The target is a two-component response regulator from Clostridioides difficile.

Target sequence: MERNFITVQIGTNLCKINTKDILYFKSELRKLTVVTFDKTLEYYGKLNDMETVLPSNFIRTHQRYIVNLNHVDSITQTYAKVQNEKIPISRKKYQEVVGKFTRYMLES

Starting minibinder sequence: MTRKERLALRRYKAKRRGIERFEAMLLADAGSAGGKAEVRRIFRRERAWLKAKYRQTLREIAQ

Backbone model:
Amino acid sequence: MERNFITVQIGTNLCKINTKDILYFKSELRKLTVVTFDKTLEYYGKLNDMETVLPSNFIRTHQRYIVNLNHVDSITQTYAKVQNEKIPISRKKYQEVVGKFTRYMLES
Amino acid sequence: MTRKERLALRRYKAKRRGIERFEAMLLADAGSAGGKAEVRRIFRRERAWLKAKYRQTLREIAQ
């Protein structure tokens, strides 16, 4: 059963974030930034760990990014468009991203 | 052919057309022969997957 939320530690607080509200994750150094419709939160973590717990509609597009396919408007060879942002797709990930996005669109 | 089978075929054809439109968009976006070949290879796999799902639907109807 896939979870509807993740729990992240921000300072001394544990915060629940509904996965449907998540647009994408970005990594920088040892921190992750999770971007939602309402807010942007930073916490210590690794994208590799998030990949193992996130629902199947999340896909690793790039070394530094995981995107929620629910909120992808379009893709090109080099990026996925999420609202007004262009989330990069690495050459290594392109085939996997196109295949998964295609099936996701047909299944929805 | 039964009503259920006609509906399954109609849905399959609509999805196949969607795959073809998406492939055409990415072929137009690809700037090189290698990029186009990669797109065509990806979508050969996606068409095969869709056809397999359609065949499974027909088997389930036949039960």
């Amino acid at each position: 059963m896939e979870r509807n939320f993740i729990t992240v530690q921000i300072g001394t607080n544990l915060c629940k974030i509904n996965t449907k509200d998540i647009l994408y994750f970005k990594s920088e150094l040892r921190k992750l930034t999770v971007v939602t419709f309402d807010k942007t939160l930073e916490y210590y973590g690794k994208l590799n760990d998030m990949e193992t717990v996130l629902p199947s509609n999340f896909i690793r597009t790039h070394q530094r990014y995981i995107v929620n396919l629910n909120h992808v408007d379009s893709i090109t060879q080099t990026y996925a468009k999420v609202q007004n942002e262009k989330i990069p797709i690495s050459r290594k990930k392109y085939q996997e991203v196109v295949g998964k996005f295609t099936r996701y669109m047909l299944e929805s | 052919m039964t009503r259920k089978e006609r509906l399954a075929l109609r849905r399959y054809k609509a999805k196949r057309r969607g795959i073809e439109r998406f492939e055409a968009m990415l072929l137009a976006d690809a700037g090189s022969a290698g990029g186009k070949a990669e797109v065509r290879r990806i979508f050969r796999r996606e068409r095969a997957w869709l056809k397999a799902k359609y065949r499974q639907t027909l088997r389930e109807i036949a039960q």

No experiment stands behind the structures or binding outcomes below; all are computed predictions.

Q: Rate the binder mutations Phe22→Arg + Glu38→Asp as positive, negative or null for affinity.

A: Strongly negative, by prediction. In the parent sequence, Phe22 on helix 1 rests against the target's Ile75, Phe101 and Thr102, and Glu38 on helix 2 lies against the target's Tyr94. The variant cannot be placed on the target reliably, so its contacts are unknown. Putting a charge into a largely nonpolar patch is a plausible cause, but the shorter acid at position 38 may share the blame.

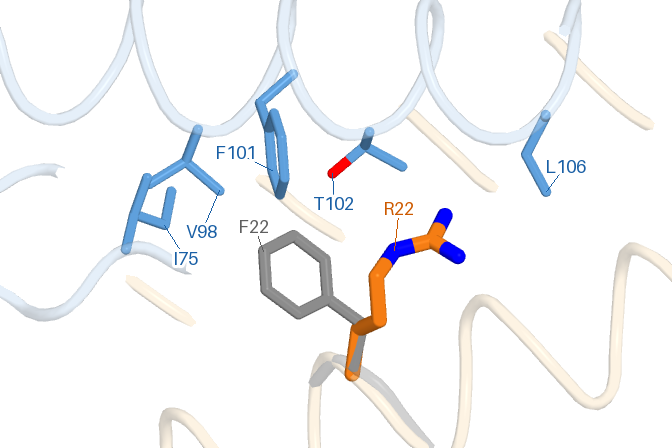
Phe22→Arg, laid onto the parent's pose, with the old side chain in gray, the new one in orange and target residues Ile75, Val98, Phe101, Thr102 and Leu106 in blue. In every panel, a dashed line is a polar contact in that particular model; the text follows the consensus of the predictions, so the two can differ.

Q: Is the Leu26→Phe + Ile42→Leu design a stronger or weaker binder than the parent sequence?

A: Much weaker, in the prediction. On helix 1, Phe26 keeps leucine's contact with the target's Val98 and also reaches Ile75. On helix 2, Leu42 keeps the target's Gln95 and Val98 but loses Tyr94. The binder's Phe22 trades the target's Phe101 for Leu106, and other contacts shift too. Both mutations preserve hydrophobicity, so the trouble is probably shape, though their effects cannot be separated.

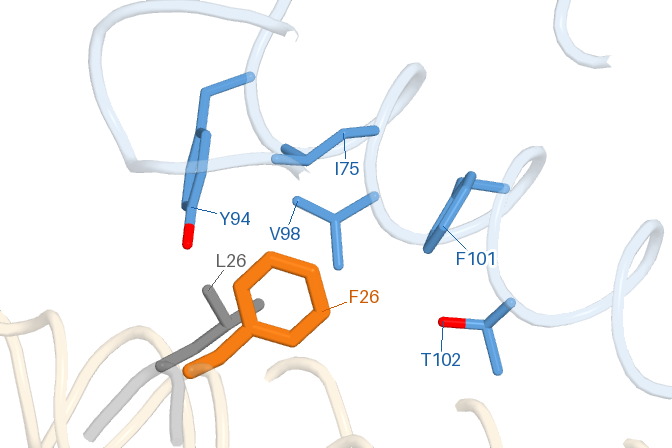
Leu26→Phe, with target residues Ile75, Tyr94, Val98, Phe101 and Thr102.

Q: Judge the Lys51→Leu design: does binding to the target drop?

A: No, predicted binding holds steady. Position 51 is on helix 2, and neither side chain makes lasting contact with the target, which probably explains why removing the charge matters little. The binder's Trp49 loses touch with the target's Glu107 at no evident cost. The parent sequence is kept.

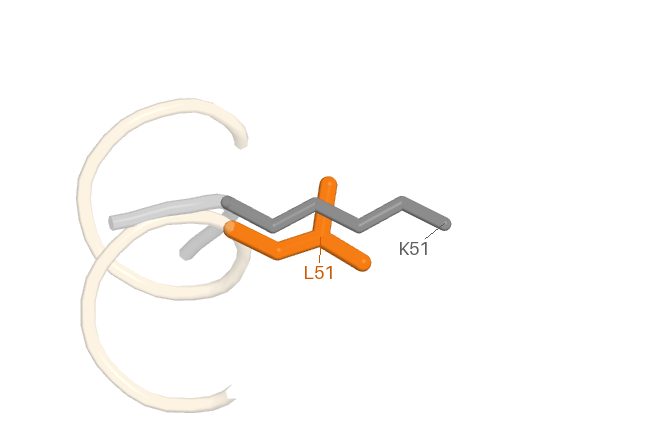
Lys51→Leu, with no target residue close enough to draw.

Q: Statement: Asp29→Gly would impair recognition of the target. True?

A: True, recognition is predicted to suffer. Asp29 on helix 1 sits against the target's Thr76 and hydrogen-bonds to the backbone of Gln77, both in a loop. Glycine has no side chain and keeps neither interaction. The backbone of the binder's Gly35 picks up a bond to Gln77, while its Arg45 and Trp49 lose the target's Gln95 and Glu107, respectively. The new bond apparently cannot replace the aspartate, and glycine may also loosen the helix.

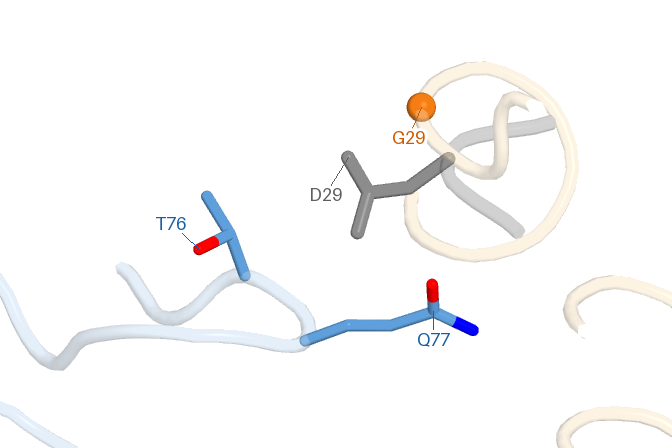
Asp29→Gly, with target residues Thr76 and Gln77.

Q: Is Phe22→Asn positive, negative or null for affinity?

A: Most likely negative, by a wide margin. The binder's Asn22 forms a hydrogen bond to the target's Thr102 but gives up the ring's packing against Ile75, Phe101 and Thr102. The binder's Leu26 now reaches Ile75, without rescuing the design. Since this mutation stands alone, it suggests that position 22 needs nonpolar bulk more than a hydrogen bond, which also fits the arginine design.

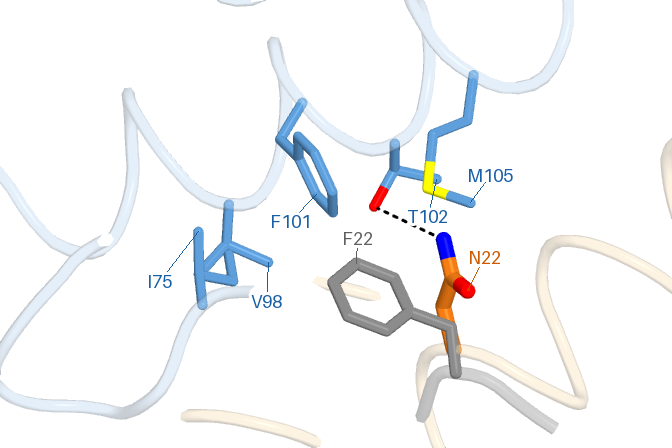
Phe22→Asn, with target residues Ile75, Val98, Phe101, Thr102 and Met105.

Q: Does Phe43→Leu make a stronger or weaker binder than the parent sequence?

A: Stronger, as modelled. Phe43 on helix 2 presses against the target's Val98, whereas leucine only grazes Val98 and Thr102. The binder's Trp49 again loses the target's Glu107. These contacts do not explain the gain, although a smaller hydrophobic side chain might let the helices settle more comfortably. This design becomes the parent sequence.

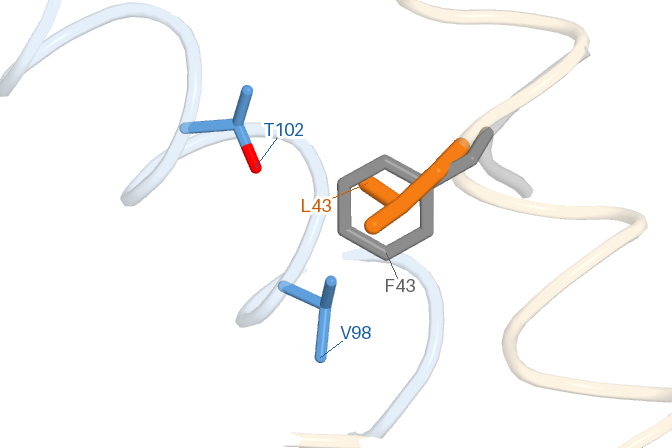
Phe43→Leu, with target residues Val98 and Thr102.

Q: Consider Glu38→Gln + Glu46→Asp: does binding drop?

A: Yes, predicted binding drops sharply. In the current parent, the binder's Glu38 forms a salt bridge with the target's Arg91; neutral glutamine loses it but stays against Tyr94. Further along helix 2, Glu46 lies across the target's Gly99, Thr102 and Arg103, pairing with the arginine's charge. The shorter aspartate keeps that salt bridge but packs only against Thr102. The binder gains contacts with the target's Leu106, while its Ile19 and Leu26 come away from Thr102 and Val98. Lost charge at 38 and lost reach at 46 could each contribute.

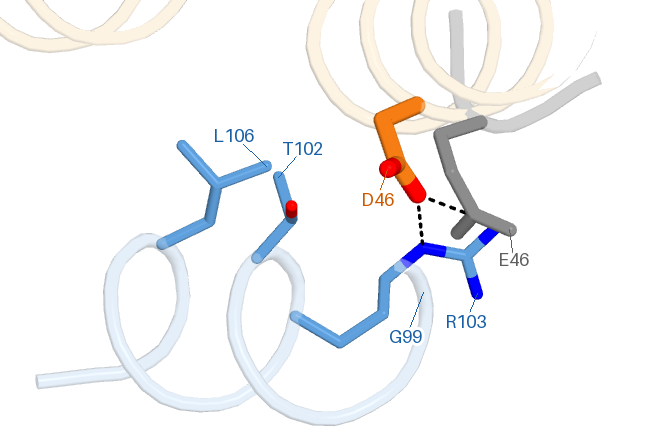
Glu46→Asp, with target residues Gly99, Thr102, Arg103 and Leu106.

Q: Statement: Ile19→Met + Trp49→Arg would impair recognition. True?

A: True, the predicted impairment is severe. Met19 on helix 1 touches the target's Thr102 and Leu106, as isoleucine does. On helix 2, Trp49 lies against the target's Arg103, a favorable partner for an aromatic ring, and Arg49 brings a second positive charge close to it. The binder's Leu26 also loses the target's Val98. Repulsion is the likelier explanation, but methionine is not tested separately.

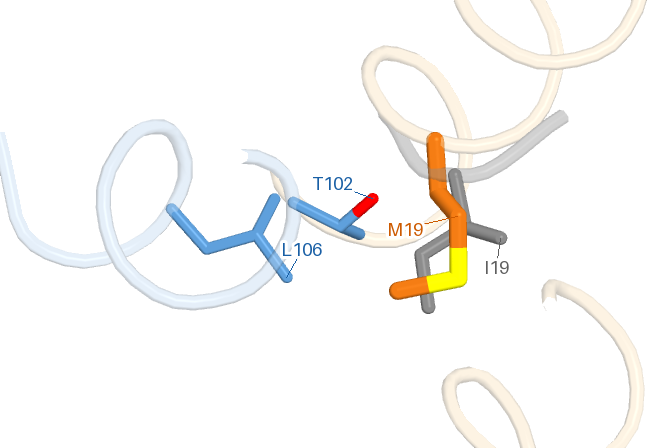
Ile19→Met, with target residues Thr102 and Leu106.

Q: Rate Glu38→Trp + Arg45→Gln as positive, negative or null for affinity.

A: Heavily negative, by prediction. In the parent, the binder's Glu38 engages the target's Arg91 and Tyr94, and its Arg45, also on helix 2, leans on Gln95. No dependable binding arrangement emerges for the variant. Tryptophan removes the acid and adds considerable bulk, while glutamine shortens the side chain facing Gln95; either could be responsible.

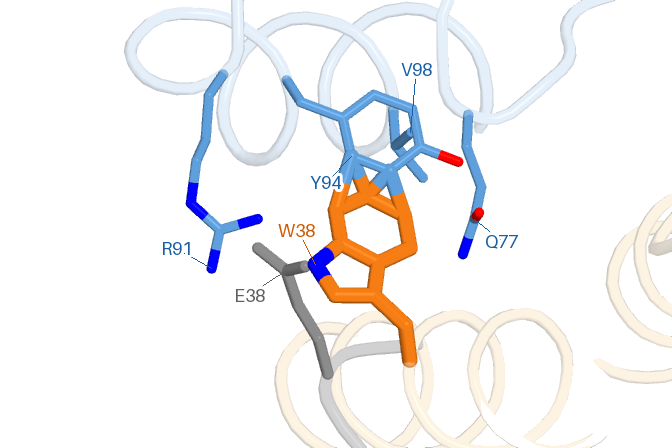
Glu38→Trp, with target residues Gln77, Arg91, Tyr94 and Val98.

Q: Is the Glu38→Lys design a stronger or weaker binder than the parent sequence?

A: Weaker, according to the prediction. The binder's Lys38 still lies against the target's Tyr94, but the salt bridge with Arg91 is gone, and no other contact changes. This isolates position 38 and suggests that touching the tyrosine is not enough: an acid seems to suit the neighborhood of Arg91 better than a base.

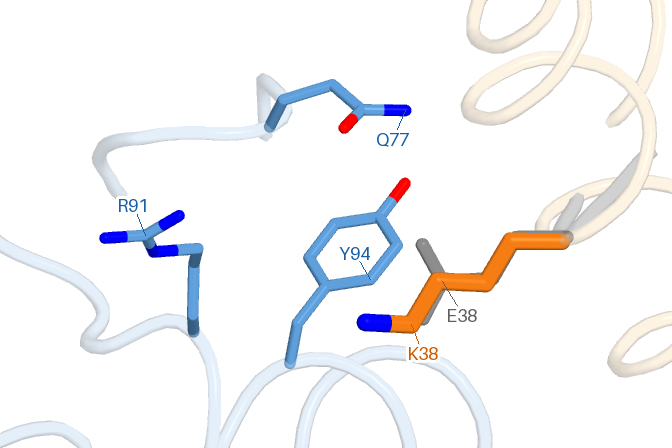
Glu38→Lys, with target residues Gln77, Arg91 and Tyr94.

Q: Judge Gly18→Ala + Glu20→Asp: does binding to the target drop?

A: No, predicted binding climbs. Both positions are on helix 1, and neither has a lasting target contact in the parent. Ala18 just brushes the target's Leu106, while Asp20 remains out of contact. Alanine favors a helix more than glycine does and may steady this stretch, but neither mutation can be credited alone. Both join Leu43 in the new parent sequence.

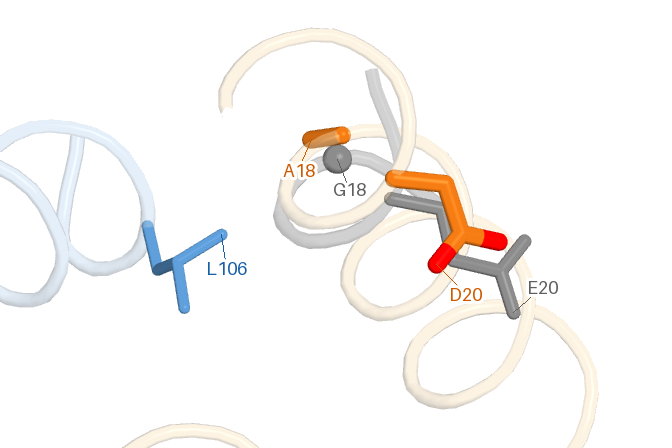
Gly18→Ala + Glu20→Asp, with target residue Leu106.

Q: Statement: Leu26→Gln + Ala30→Gly would impair recognition. True?

A: Not true; recognition is expected to stay about level. The binder's Gln26 gives up leucine's contact with the target's Val98 but hydrogen-bonds to Tyr94 and the backbone of Ile75. In the binder's loop, Ala30 only skims the target's Gln77, whereas Gly30 bonds to it through its own backbone. The binder's Leu43 closes in on Val98 and Thr102, while its Glu38 and Ile42 lose Tyr94. New interactions seem to offset lost packing, and the parent sequence stays.

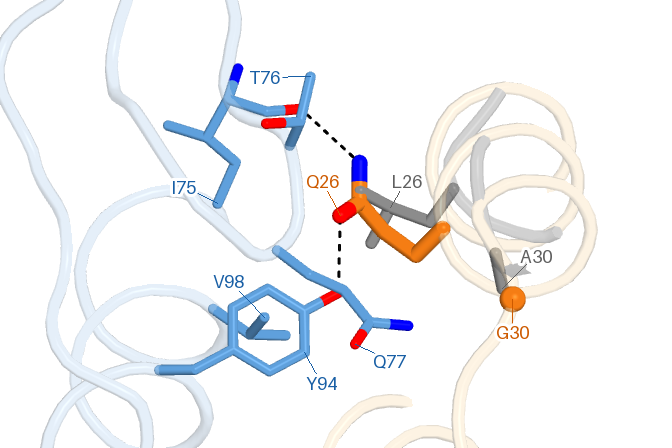
Leu26→Gln + Ala30→Gly, with target residues Ile75, Thr76, Gln77, Tyr94 and Val98.

Q: Is Thr2→Ser + Lys51→Leu positive, negative or null for affinity?

A: Null, most likely. Position 2 lies in the loop at the binder's N-terminus, and neither it nor position 51 engages the target before or after mutation. This agrees with the earlier result for Lys51→Leu alone. Neither mutation is carried forward.

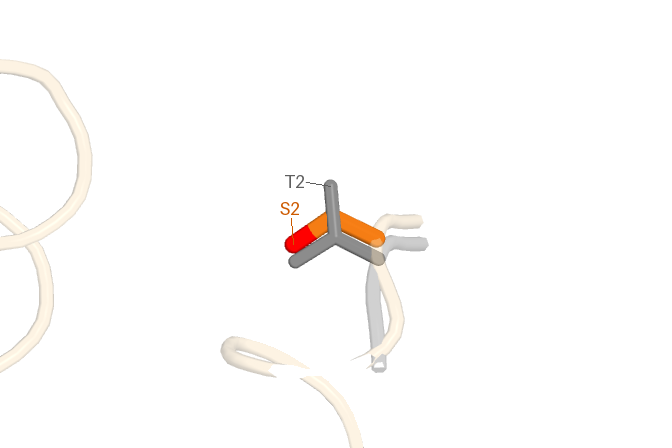
Thr2→Ser, with no target residue close enough to draw.

Q: Does Leu7→Ala give a stronger or weaker binder than the parent sequence?

A: Neither; it is predicted to be about on par. Position 7 sits early in helix 1, where neither side chain holds a contact with the target. Alanine suits a helix well, so trimming the leucine probably disturbs little. The parent sequence keeps Leu7.

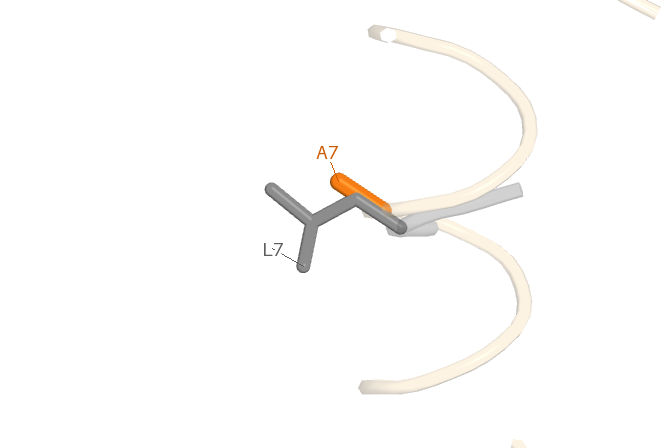
Leu7→Ala, with no target residue close enough to draw.

Q: Consider Lys15→Met + Glu38→Phe: does binding drop?

A: Yes, modelled binding falls steeply. Met15 on helix 1 meets the target's Leu106, as lysine does, and Phe38 meets Tyr94, as glutamate does. The binder's Glu46 no longer packs against the target's Arg103. These modest changes do not explain so large a loss. Glu38 shows no salt bridge with the target's Arg91 in this parent, though removing an acid near that arginine might still matter, as might losing the lysine.

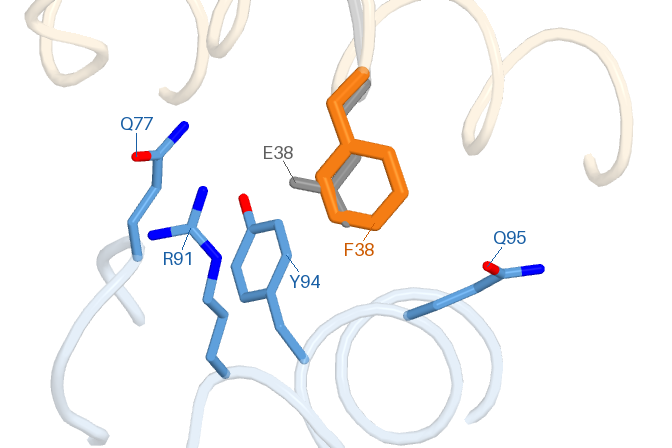
Glu38→Phe, with target residues Gln77, Arg91, Tyr94 and Gln95.

Q: Statement: Leu26→Pro would impair recognition of the target. True?

A: True, and the predicted damage is large. The binder's Leu26 rests on the target's Val98, and with proline no trustworthy complex is obtained. Proline lacks the backbone NH needed for helical hydrogen bonding and probably distorts helix 1. Since the glutamine design also loses the Val98 contact yet holds level, backbone disruption is the more convincing reason.

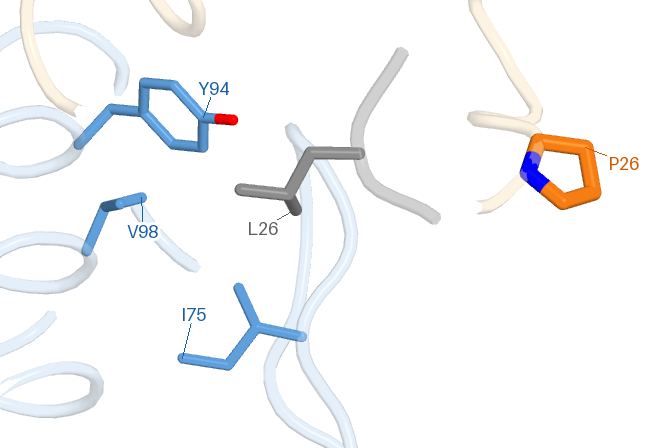
Leu26→Pro, laid onto the parent's pose, with target residues Ile75, Tyr94 and Val98.

The best design overall carries Gly18→Ala + Glu20→Asp + Phe43→Leu. It is predicted to bind far better than the starting sequence, with a confidently modelled interface.

Final sequence: MTRKERLALRRYKAKRRAIDRFEAMLLADAGSAGGKAEVRRILRRERAWLKAKYRQTLREIAQ

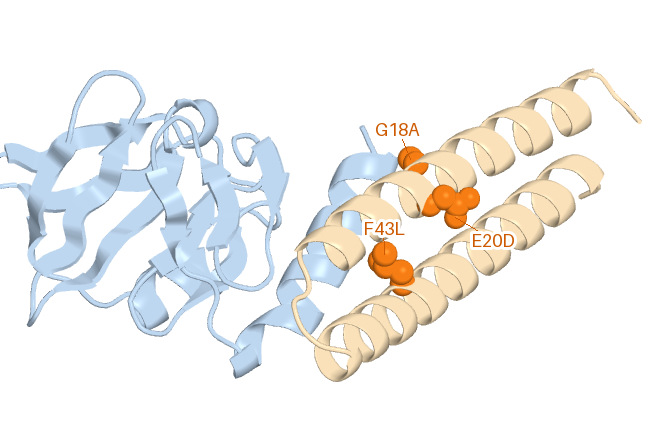
The whole final complex, with the target in pale blue, the binder in pale orange and the side chains that differ from the start as orange spheres.

The predictions favor a binder with a nonpolar center and well-placed polar groups around it. A large hydrophobic side chain belongs at binder position 22, where the final phenylalanine meets the target's Phe101 and Met105. The binder's Lys15 and Ile19 cover the target's Leu106, and its Leu26 and Ile42 cover Val98. Leucine is preferred to phenylalanine at 43, and Ala18 with Asp20 is favored as a pair. Glutamine at 26 is tolerated alongside Gly30.

Around that center, the predictions favor Asp29 against the target's Thr76 and Gln77, and Glu38 beside its Tyr94 and Arg91. Every design that replaces Glu38 fares worse, though only lysine is tested alone. The binder's Glu46 and Trp49 suit the target's Arg103, on evidence from paired mutations. Its Lys53 pairs with the target's Glu107 and its Arg41 bonds to Gln95, but neither is tested. Binder positions 2, 7 and 51 tolerate the changes tried.

The changes to avoid, by prediction, are a polar or charged residue at 22, proline at 26, glycine at 29, and positive charge facing the target's Arg91 or, probably, Arg103. Even conservative hydrophobic swaps around the target's Val98 deserve caution, since shape there appears to count as much as chemistry.